Interviewer: Let's start with the target, the FAD assembly factor SdhE from Alphaproteobacteria. The sequence, possibly just one domain, is: MSFNSLKKTIKYRVSYSGTKETDILYKRYFINQLDKFNQKDLEDIESLLNQFSDNEIYNFLTSKVIIPLEFKRIFNKILNEK
The starting design is an antibody Fv, with VH and VL: VH: EVKLVESGGGLVKPGGSLKLSCAASGFTSSDAMASWVRQTPEKRLEWVATIFLEDGSIYSLDSVKGRFTFFRDNARNTLYLQMSSLRSEDTAMYFCSRFVSGEITDYWGQGTLVTVSS VL: DVLMTQTPLSLPVGLGDQASISCRSSQSPKSPILRNLLEWYLQKPGQSPKLLIYKVSNRISGVPDRFSGSGSGTDFTLKISRVEAEDLGVYYCFQPGEDPDTFGGGTKLEIK

Modelled complex:
């Protein structure tokens, strides 16, 4: 899948959170930061979105649940808003 | 009250140009996606473009790339569709729509008719 | 492009009957995160389309529970358990997030 198509796919998927609280976090951490992610980062985000529910991801983003080791790299990059 | 209103449709010859508007009112900044969808005379629906309002990125049909330009005026809360090099197959009712994830609902305008005919 | 094929094209029903509409995609989405994003729209006579179902089975706010969506992969179904007059119109399935996004050809639900 092309870089641009994967961006569209991710944006579309994170637009279906169903709660205002999760929408705020998805805009902040995914949509507003997509330009800093390379192809590998987008693939890791795709894996994250495929493996976890919106509620689980919300709990990771708000530090309510410890991030699984295999996703630590991409979560560190997501949470670093530079 | 949340409302979308399309305008700018009309009768135009092949090769001509039109500029469509989609004026929005009552929406908050939490909107995720806006779309242009057209309905042919045969009543088939065709997706034309999606605009992600948060970052302004645009995705459209290959067949309209280079002919249709999509842009927005945030101050007027209006999306625009500039059409050029119009063809008879572009004849349709053009709708704009928005999906609002936090409300779990969509909004559509009434449509604006574009007729491309000799 | 993904082709969305709906059957039947026309579905005459009596009020109170069950209706079932099928949507089949020509291929699975390239990304696994799009597999279950299929949508159903209703366009009532003289109106714009309106979203009924998102993510295969989730009803939009205000849509009654007599509407249910199901399916996975390439085969999807919309069921209406007890058709009412307000349900009449044309139903479209839609596969979003691909390149391009595509609608089905429509199914007209009408009085028998």
């Amino acid at each position: 899948m092309s870089f641009n198509s994967l961006k569209k796919t991710i944006k579309y998927r994170v637009s279906y959170s169903g709660t205002k609280e999760t929408d705020i976090l998805y805009k902040r951490y995914f949509i507003n930061q997509l330009d800093k992610f390379n192809q590998k980062d987008l693939e890791d985000i795709e894996s994250l979105l495929n493996q976890f529910s919106d509620n689980e991801i919300y709990n990771f983003l708000t530090s309510k649940v410890i991030i699984p080791l295999e996703f630590k790299r991409i979560f560190n990059k997501i949470l670093n808003e530079k | 009250e949340v409302k979308l209103v399309e305008s700018g449709g009309g009768l135009v010859k092949p090769g001509g140009s039109l500029k469509l508007s989609c004026a929005a009112s009552g929406f908050t900044s939490s909107d995720a996606m806006a779309s242009w969808v057209r309905q042919t005379p045969e009543k088939r629906l065709e997706w034309v473009a999606t605009i992600f309002l948060e970052d302004g990125s645009i995705y459209s049909l290959d067949s309209v790339k280079g002919r249709f330009t999509f842009f927005r005026d945030n101050a007027r809360n209006t999306l625009y569709l500039q059409m050029s090099s119009l063809r008879s197959e572009d004849t349709a009712m053009y709708f704009c729509s928005r999906f609002v994830s936090g409300e779990i609902t969509d909004y559509w305008g009434q449509g604006t008719l574009v007729t491309v005919s000799s | 492009d993904v082709l969305m094929t709906q059957t039947p094209l026309s579905l005459p029903v009596g009020l109170g009957d069950q209706a079932s509409i099928s949507c089949r995609s020509s291929q699975s989405p390239k990304s696994p995160i799009l597999r279950n994003l299929l949508e159903w729209y209703l366009q009532k006579p003289g109106q714009s389309p309106k979203l009924l179902i998102y993510k295969v089975s989730n009803r939009i706010s205000g849509v009654p529970d007599r509407f249910s969506g199901s399916g996975s992969g390439t085969d999807f179904t919309l069921k209406i358990s007890r058709v009412e007059a307000e349900d009449l119109g044309v139903y479209y399935c839609f596969q979003p997030g691909e390149d391009p996004d595509t609608f089905g050809g429509g199914t007209k639900l009408e009085i028998k």
What is this protein, and where does the binder sit?

Designer: SdhE is a small protein that helps attach the FAD cofactor to succinate dehydrogenase. The binder covers one helix from about Asn4 to Ser15, the loop from Tyr16 to Thr19, and parts of neighboring helices. That surface is rich in positive charge (Lys7, Lys8, Lys11, Arg13, Lys20, Lys27), with Tyr12 and Tyr16 offering aromatic faces and Asp23 and Glu46 supplying acid. Residues are numbered sequentially along each chain. Every structure and every verdict here is a model's view of the interface, not a laboratory measurement.

Interviewer: Trial 1 combines S101I in VH with I33R in VL. What do the old residues do, and how do you classify the variant?

Designer: VH Ser101, in CDR-H3, hydrogen-bonds to target Asp23 and to the backbone of Ser15 and Ser17. VL Ile33, in CDR-L1, packs against a broad patch including Thr9, Arg13, Glu46 and Leu49. Predicted affinity-reducing. Ile101 only packs on Ser15, and Arg33 keeps only Asn50. Probably isoleucine's side chain cannot replace the lost hydrogen bonds, while arginine puts charge where a nonpolar group sat. The pair doesn't say which matters more. The starting design remains the incumbent.

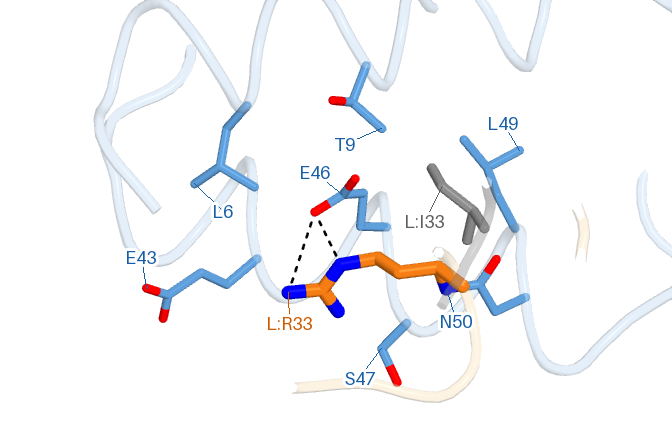
VL I33R, old side chain gray and new one orange, with target Leu6, Thr9, Glu43, Glu46, Ser47, Leu49 and Asn50 in blue. Dashes in these pictures mark polar contacts in a single prediction; the text goes by what most predictions agree on, which may be fewer bonds.

Interviewer: Trial 2 joins F52L in VH to Y54W in VL. How does that look for binding?

Designer: VH Phe52, in CDR-H2, packs on target Lys11 and Tyr12; VL Tyr54, a framework residue, packs on Tyr16. Poor: predicted binding deteriorates sharply. Trp54 still covers Tyr16, but Leu52 keeps Lys11 and loses Tyr12. A likely factor is the loss of an aromatic ring beside Tyr12, though the substitutions aren't separated. The incumbent stays.

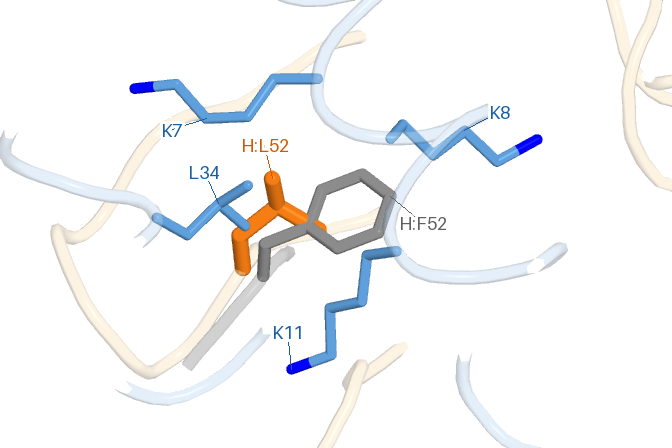
VH F52L, with the old binder laid onto the new pose, near target Lys7, Lys8, Lys11 and Leu34.

Interviewer: Trial 3 is a single substitution, L37F in VL. Would it make the binder better?

Designer: Leu37, in CDR-L1, packs on target Tyr12. Probably yes, the prediction says. Phe37 packs on Arg13 and Tyr16 instead. The larger aromatic side chain plausibly suits that tyrosine and arginine, and it outweighs two hydrogen bonds lost from CDR-H3. With nothing else changed, the gain belongs to this substitution. L37F is carried forward in the new incumbent.

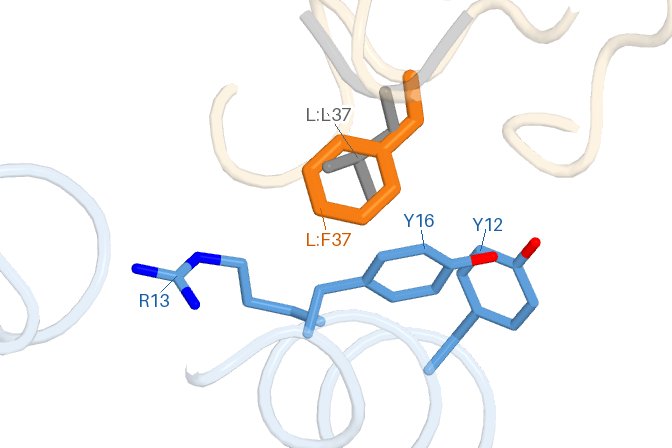
VL L37F beside target Tyr12, Arg13 and Tyr16.

Interviewer: Trial 4 puts S101L in VH and P32H in VL. Should I prioritize it?

Designer: In the incumbent, VH Ser101 packs on target Ser15 and hydrogen-bonds to Asp23, while VL Pro32, in CDR-L1, packs on Asn50. No, deprioritize it; predicted binding falls a long way. Leu101 keeps Ser15 but not the Asp23 bond, and His32 only grazes Asn50. VH Glu54 also loses its contacts with Asn32. The likeliest reason is again a nonpolar side chain facing an acid, but the pairing leaves doubt. The incumbent stays.

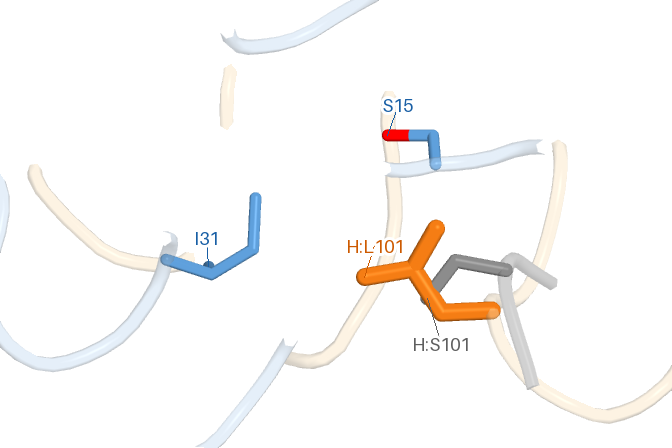
VH S101L, with the old binder laid onto the new pose, near target Ser15 and Ile31.

Interviewer: Trial 5 is F99L in VH, alone. How do you classify it?

Designer: Phe99, in CDR-H3, packs on target Tyr16. Neutral, by prediction. Leu99 packs on the same tyrosine, so a nonpolar side chain of either shape seems to serve here. The incumbent stays, with Phe99.

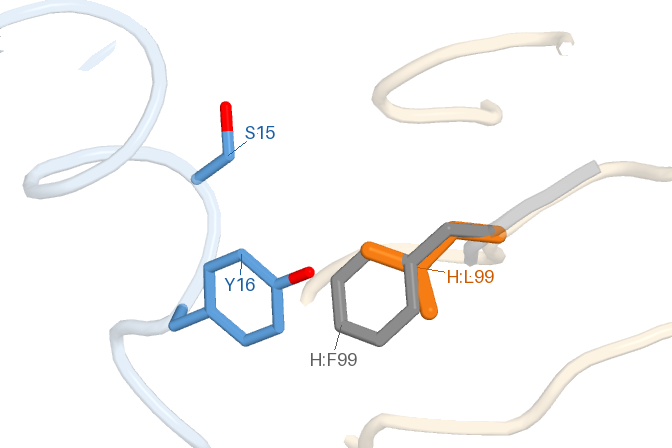
VH F99L beside target Ser15 and Tyr16.

Interviewer: Trial 6 pairs F52D in VH with P96L in VL. How does it look?

Designer: VH Phe52 packs on target Lys11 and Tyr12; VL Pro96, in CDR-L3, packs on Tyr12. Poor; predicted binding deteriorates sharply. Asp52 forms a salt bridge with Lys11 but gives up Tyr12, and Leu96 reaches both Tyr12 and Tyr16. The new charge pair apparently doesn't repay the lost packing, with VH Glu54 also losing Ile31 and Asn32. The incumbent stays.

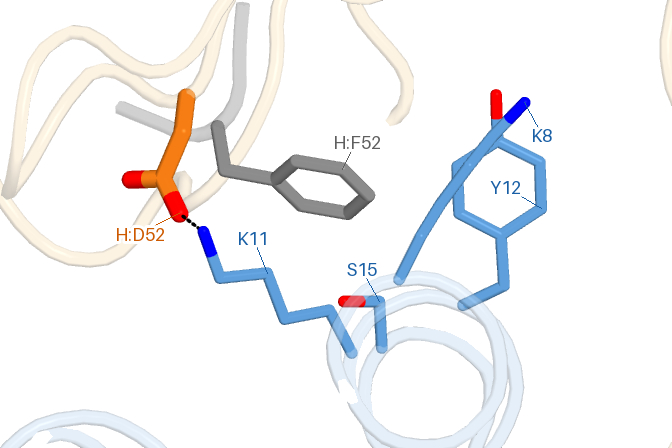
VH F52D near target Lys8, Lys11, Tyr12 and Ser15.

Interviewer: Trial 7 is S30Q/Y59L, both in VH. Would it make the binder better?

Designer: Ser30, in CDR-H1, merely brushes target Lys27. Tyr59, in CDR-H2, packs on Lys8 and hydrogen-bonds to Lys11. Probably not; it looks worse in the prediction. Gln30 makes no steady contact, and Leu59 keeps Lys8 but cannot hydrogen-bond to Lys11. That lost polar contact is a reasonable suspect, not a proven one. The incumbent stays.

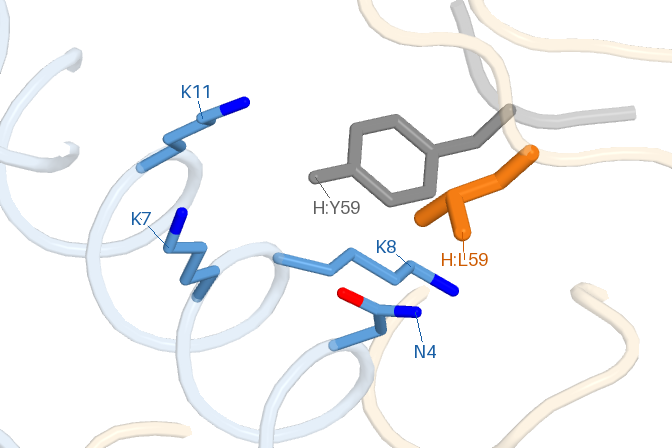
VH Y59L near target Asn4, Lys7, Lys8 and Lys11.

Interviewer: Trial 8 takes I104K in VH and P96S in VL. Should I prioritize it?

Designer: VH Ile104, in CDR-H3, packs on target Tyr16 and Gly18, and VL Pro96 packs on Tyr12. No particular reason to; predicted binding is unchanged. Lys104 keeps Gly18 but drops Tyr16, while Ser96 still touches Tyr12. New hydrogen bonds from VH Ser101 to the backbone of Ser17 and Gly18 may compensate. The incumbent stays.

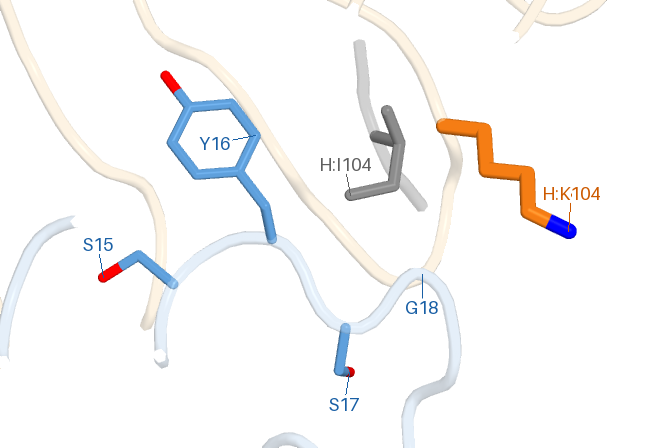
VH I104K near target Ser15, Tyr16, Ser17 and Gly18.

Interviewer: Trial 9 is S31A/F37Y in VL. How do you classify it?

Designer: Ser31, in CDR-L1, packs on target Met1 and hydrogen-bonds to Glu46; Phe37 packs on Arg13 and Tyr16. Predicted affinity-reducing. Tyr37 keeps both partners and even adds a hydrogen bond to Arg13. Ala31 loses its side chain's bond to Glu46, though the backbone of Ile33 gains one there. The contacts don't clearly explain the drop. The incumbent stays.

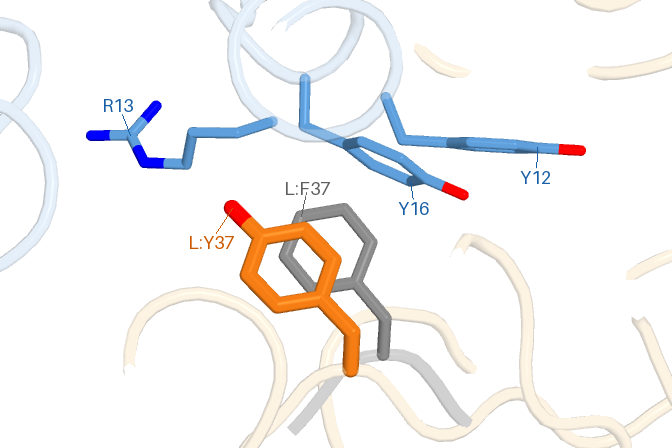
VL F37Y beside target Tyr12, Arg13 and Tyr16.

Interviewer: Trial 10 combines D31S in VH with P96M in VL. How does it look?

Designer: VH Asp31, in CDR-H1, barely reaches target Lys27; VL Pro96 packs on Tyr12. Promising: predicted binding improves. Ser31 makes no steady contact, whereas Met96 packs on both Tyr12 and Tyr16. A longer nonpolar side chain between two tyrosines is the likelier source of the gain, but the pair doesn't prove it. Both substitutions join L37F in the new incumbent.

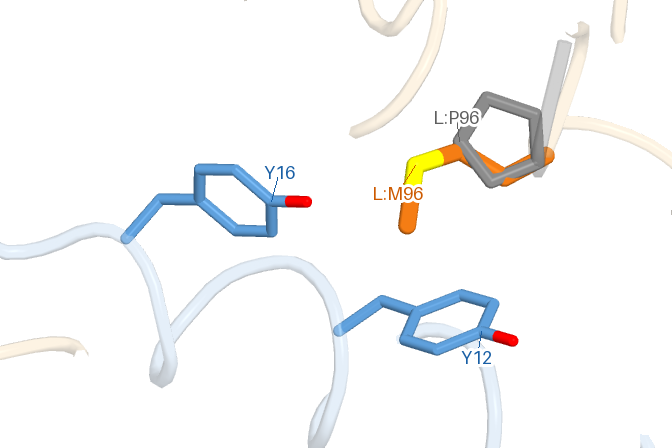
VL P96M beside target Tyr12 and Tyr16.

Interviewer: Trial 11 is F37S/E39F in VL. Would it make the binder better?

Designer: Phe37 packs on target Arg13 and Tyr16, and Glu39, also in CDR-L1, hydrogen-bonds to Tyr16. Probably not; it looks worse in the prediction. Ser37 makes no steady contact, while Phe39 packs on Tyr16 without the hydrogen bond. Small, polar serine likely leaves the spot Phe37 covered empty, though E39F could contribute. The incumbent stays.

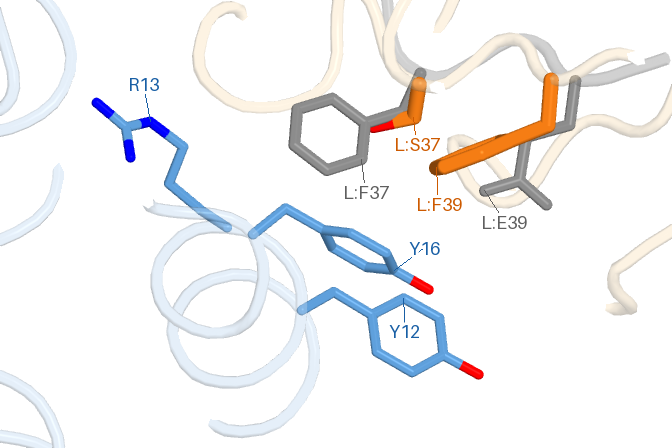
VL F37S/E39F near target Tyr12, Arg13 and Tyr16.

Interviewer: Trial 12 is F37I/D99T in VL. Should I prioritize it?

Designer: Phe37 has the same role as before, and Asp99, in CDR-L3, hydrogen-bonds to target Ser5 and forms a salt bridge with Lys8. No, deprioritize it; predicted binding falls. Ile37 finds no steady partner, and Thr99 keeps only a hydrogen bond to Lys8. Losing an aromatic group and a negative charge together is a plausible cause, with the shares unknown. The incumbent stays.

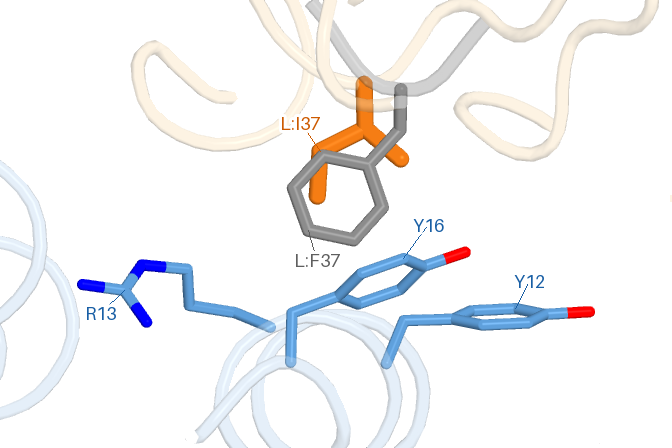
VL F37I beside target Tyr12, Arg13 and Tyr16.

Interviewer: Trial 13 sets M33F in VH alongside P100Q in VL. How do you classify it?

Designer: VH Met33, in CDR-H1, packs on target Tyr12 and Tyr16. VL Pro100, in CDR-L3, has no steady contact. Predicted affinity-enhancing. Phe33 keeps both tyrosines and adds Ser15, while Gln100 just grazes Lys8. The aromatic ring among tyrosines probably matters more, but the trial doesn't isolate it. Both substitutions are carried into the new incumbent.

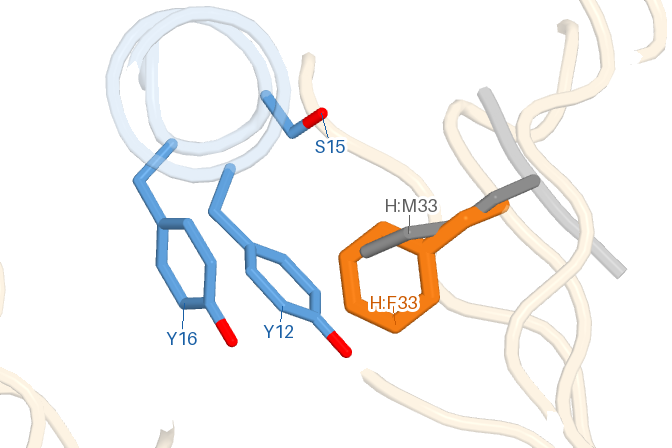
VH M33F beside target Tyr12, Ser15 and Tyr16.

Interviewer: Trial 14 is A32S/S101F in VH. How does it look?

Designer: Ala32, in CDR-H1, packs on target Ser15. Ser101 also packs there, hydrogen-bonds to Asp23 and shares a backbone bond with Gly18. Poor; predicted binding deteriorates. Ser32 has no steady contact, and Phe101 packs on Asp23, Lys27 and Ile31 without those hydrogen bonds. Bulk seems a poor trade for polarity here, though A32S may share the blame. The incumbent stays.

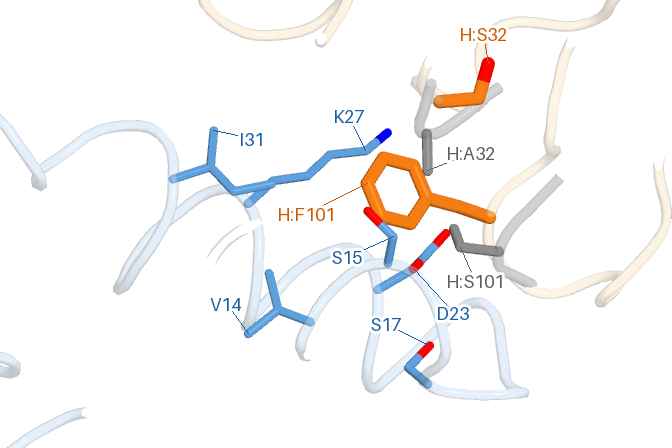
VH A32S/S101F near target Val14, Ser15, Ser17, Asp23, Lys27 and Ile31.

Interviewer: Trial 15 is G102R in VH, alone. Would it make the binder better?

Designer: Gly102, in CDR-H3, only skims target residues Ser17 to Lys20. Probably not; predicted binding looks unchanged. Arg102 forms a salt bridge with Asp23 but also sits near Lys20 and Lys27, so attraction and repulsion may roughly cancel. The incumbent stays.

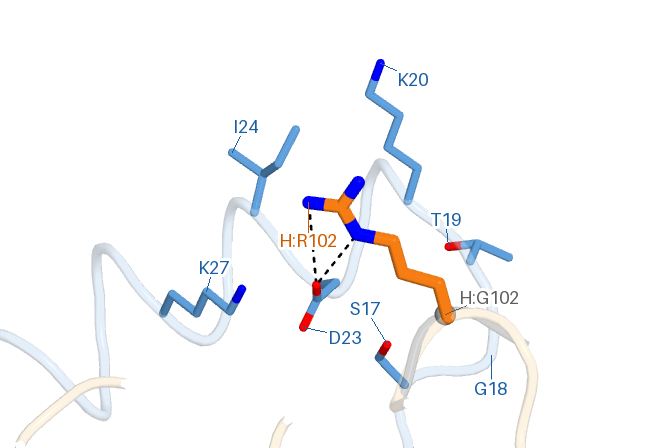
VH G102R near target Ser17, Gly18, Thr19, Lys20, Asp23, Ile24 and Lys27.

Interviewer: Which design stands at the end?

Designer: The incumbent from trial 13, carrying D31S/M33F in VH and L37F/P96M/P100Q in VL. It is predicted to bind far better than the starting design.
The final sequences, VH and VL, are: VH: EVKLVESGGGLVKPGGSLKLSCAASGFTSSSAFASWVRQTPEKRLEWVATIFLEDGSIYSLDSVKGRFTFFRDNARNTLYLQMSSLRSEDTAMYFCSRFVSGEITDYWGQGTLVTVSS VL: DVLMTQTPLSLPVGLGDQASISCRSSQSPKSPILRNFLEWYLQKPGQSPKLLIYKVSNRISGVPDRFSGSGSGTDFTLKISRVEAEDLGVYYCFQMGEDQDTFGGGTKLEIK

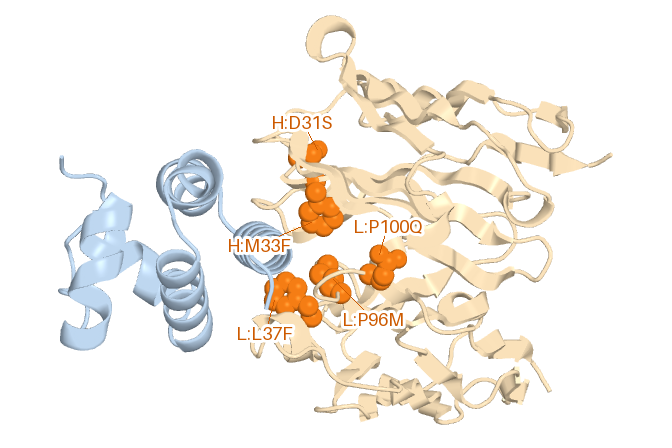
The whole final complex, target pale blue and binder pale orange, with side chains that differ from the start as orange spheres.

Interviewer: So what does this target want from a binder?

Designer: The predictions favor nonpolar, mostly aromatic side chains around Tyr12 and Tyr16. VL Phe37 has the clearest support: it alone improved on leucine, and the trials replacing it with tyrosine, serine or isoleucine all fell, though each carried a second substitution. VH Phe33 and VL Met96 fit the same pattern, with their gains shared with partners. VH Phe52 looks worth keeping, since both trials that replaced it fell sharply.

VH 101 seems to want a small polar residue facing Asp23. Isoleucine, leucine and phenylalanine each lost that hydrogen bond in trials that fell, always with company. Near the lysines, acids make sense: VH Asp55 and VL Asp101 pair with Lys11 and Lys8, though neither was varied. VH Tyr59 adds a hydrogen bond to Lys11, and VL Ile33 suits its largely nonpolar patch.

VH 99 accepts phenylalanine or leucine, and VH 102 tolerates arginine without gaining from it. What to avoid is trading aromatic packing for a lone charge pair, putting greasy bulk opposite Asp23, or adding positive charge beside the target's own lysines and arginine in the hope of a gain.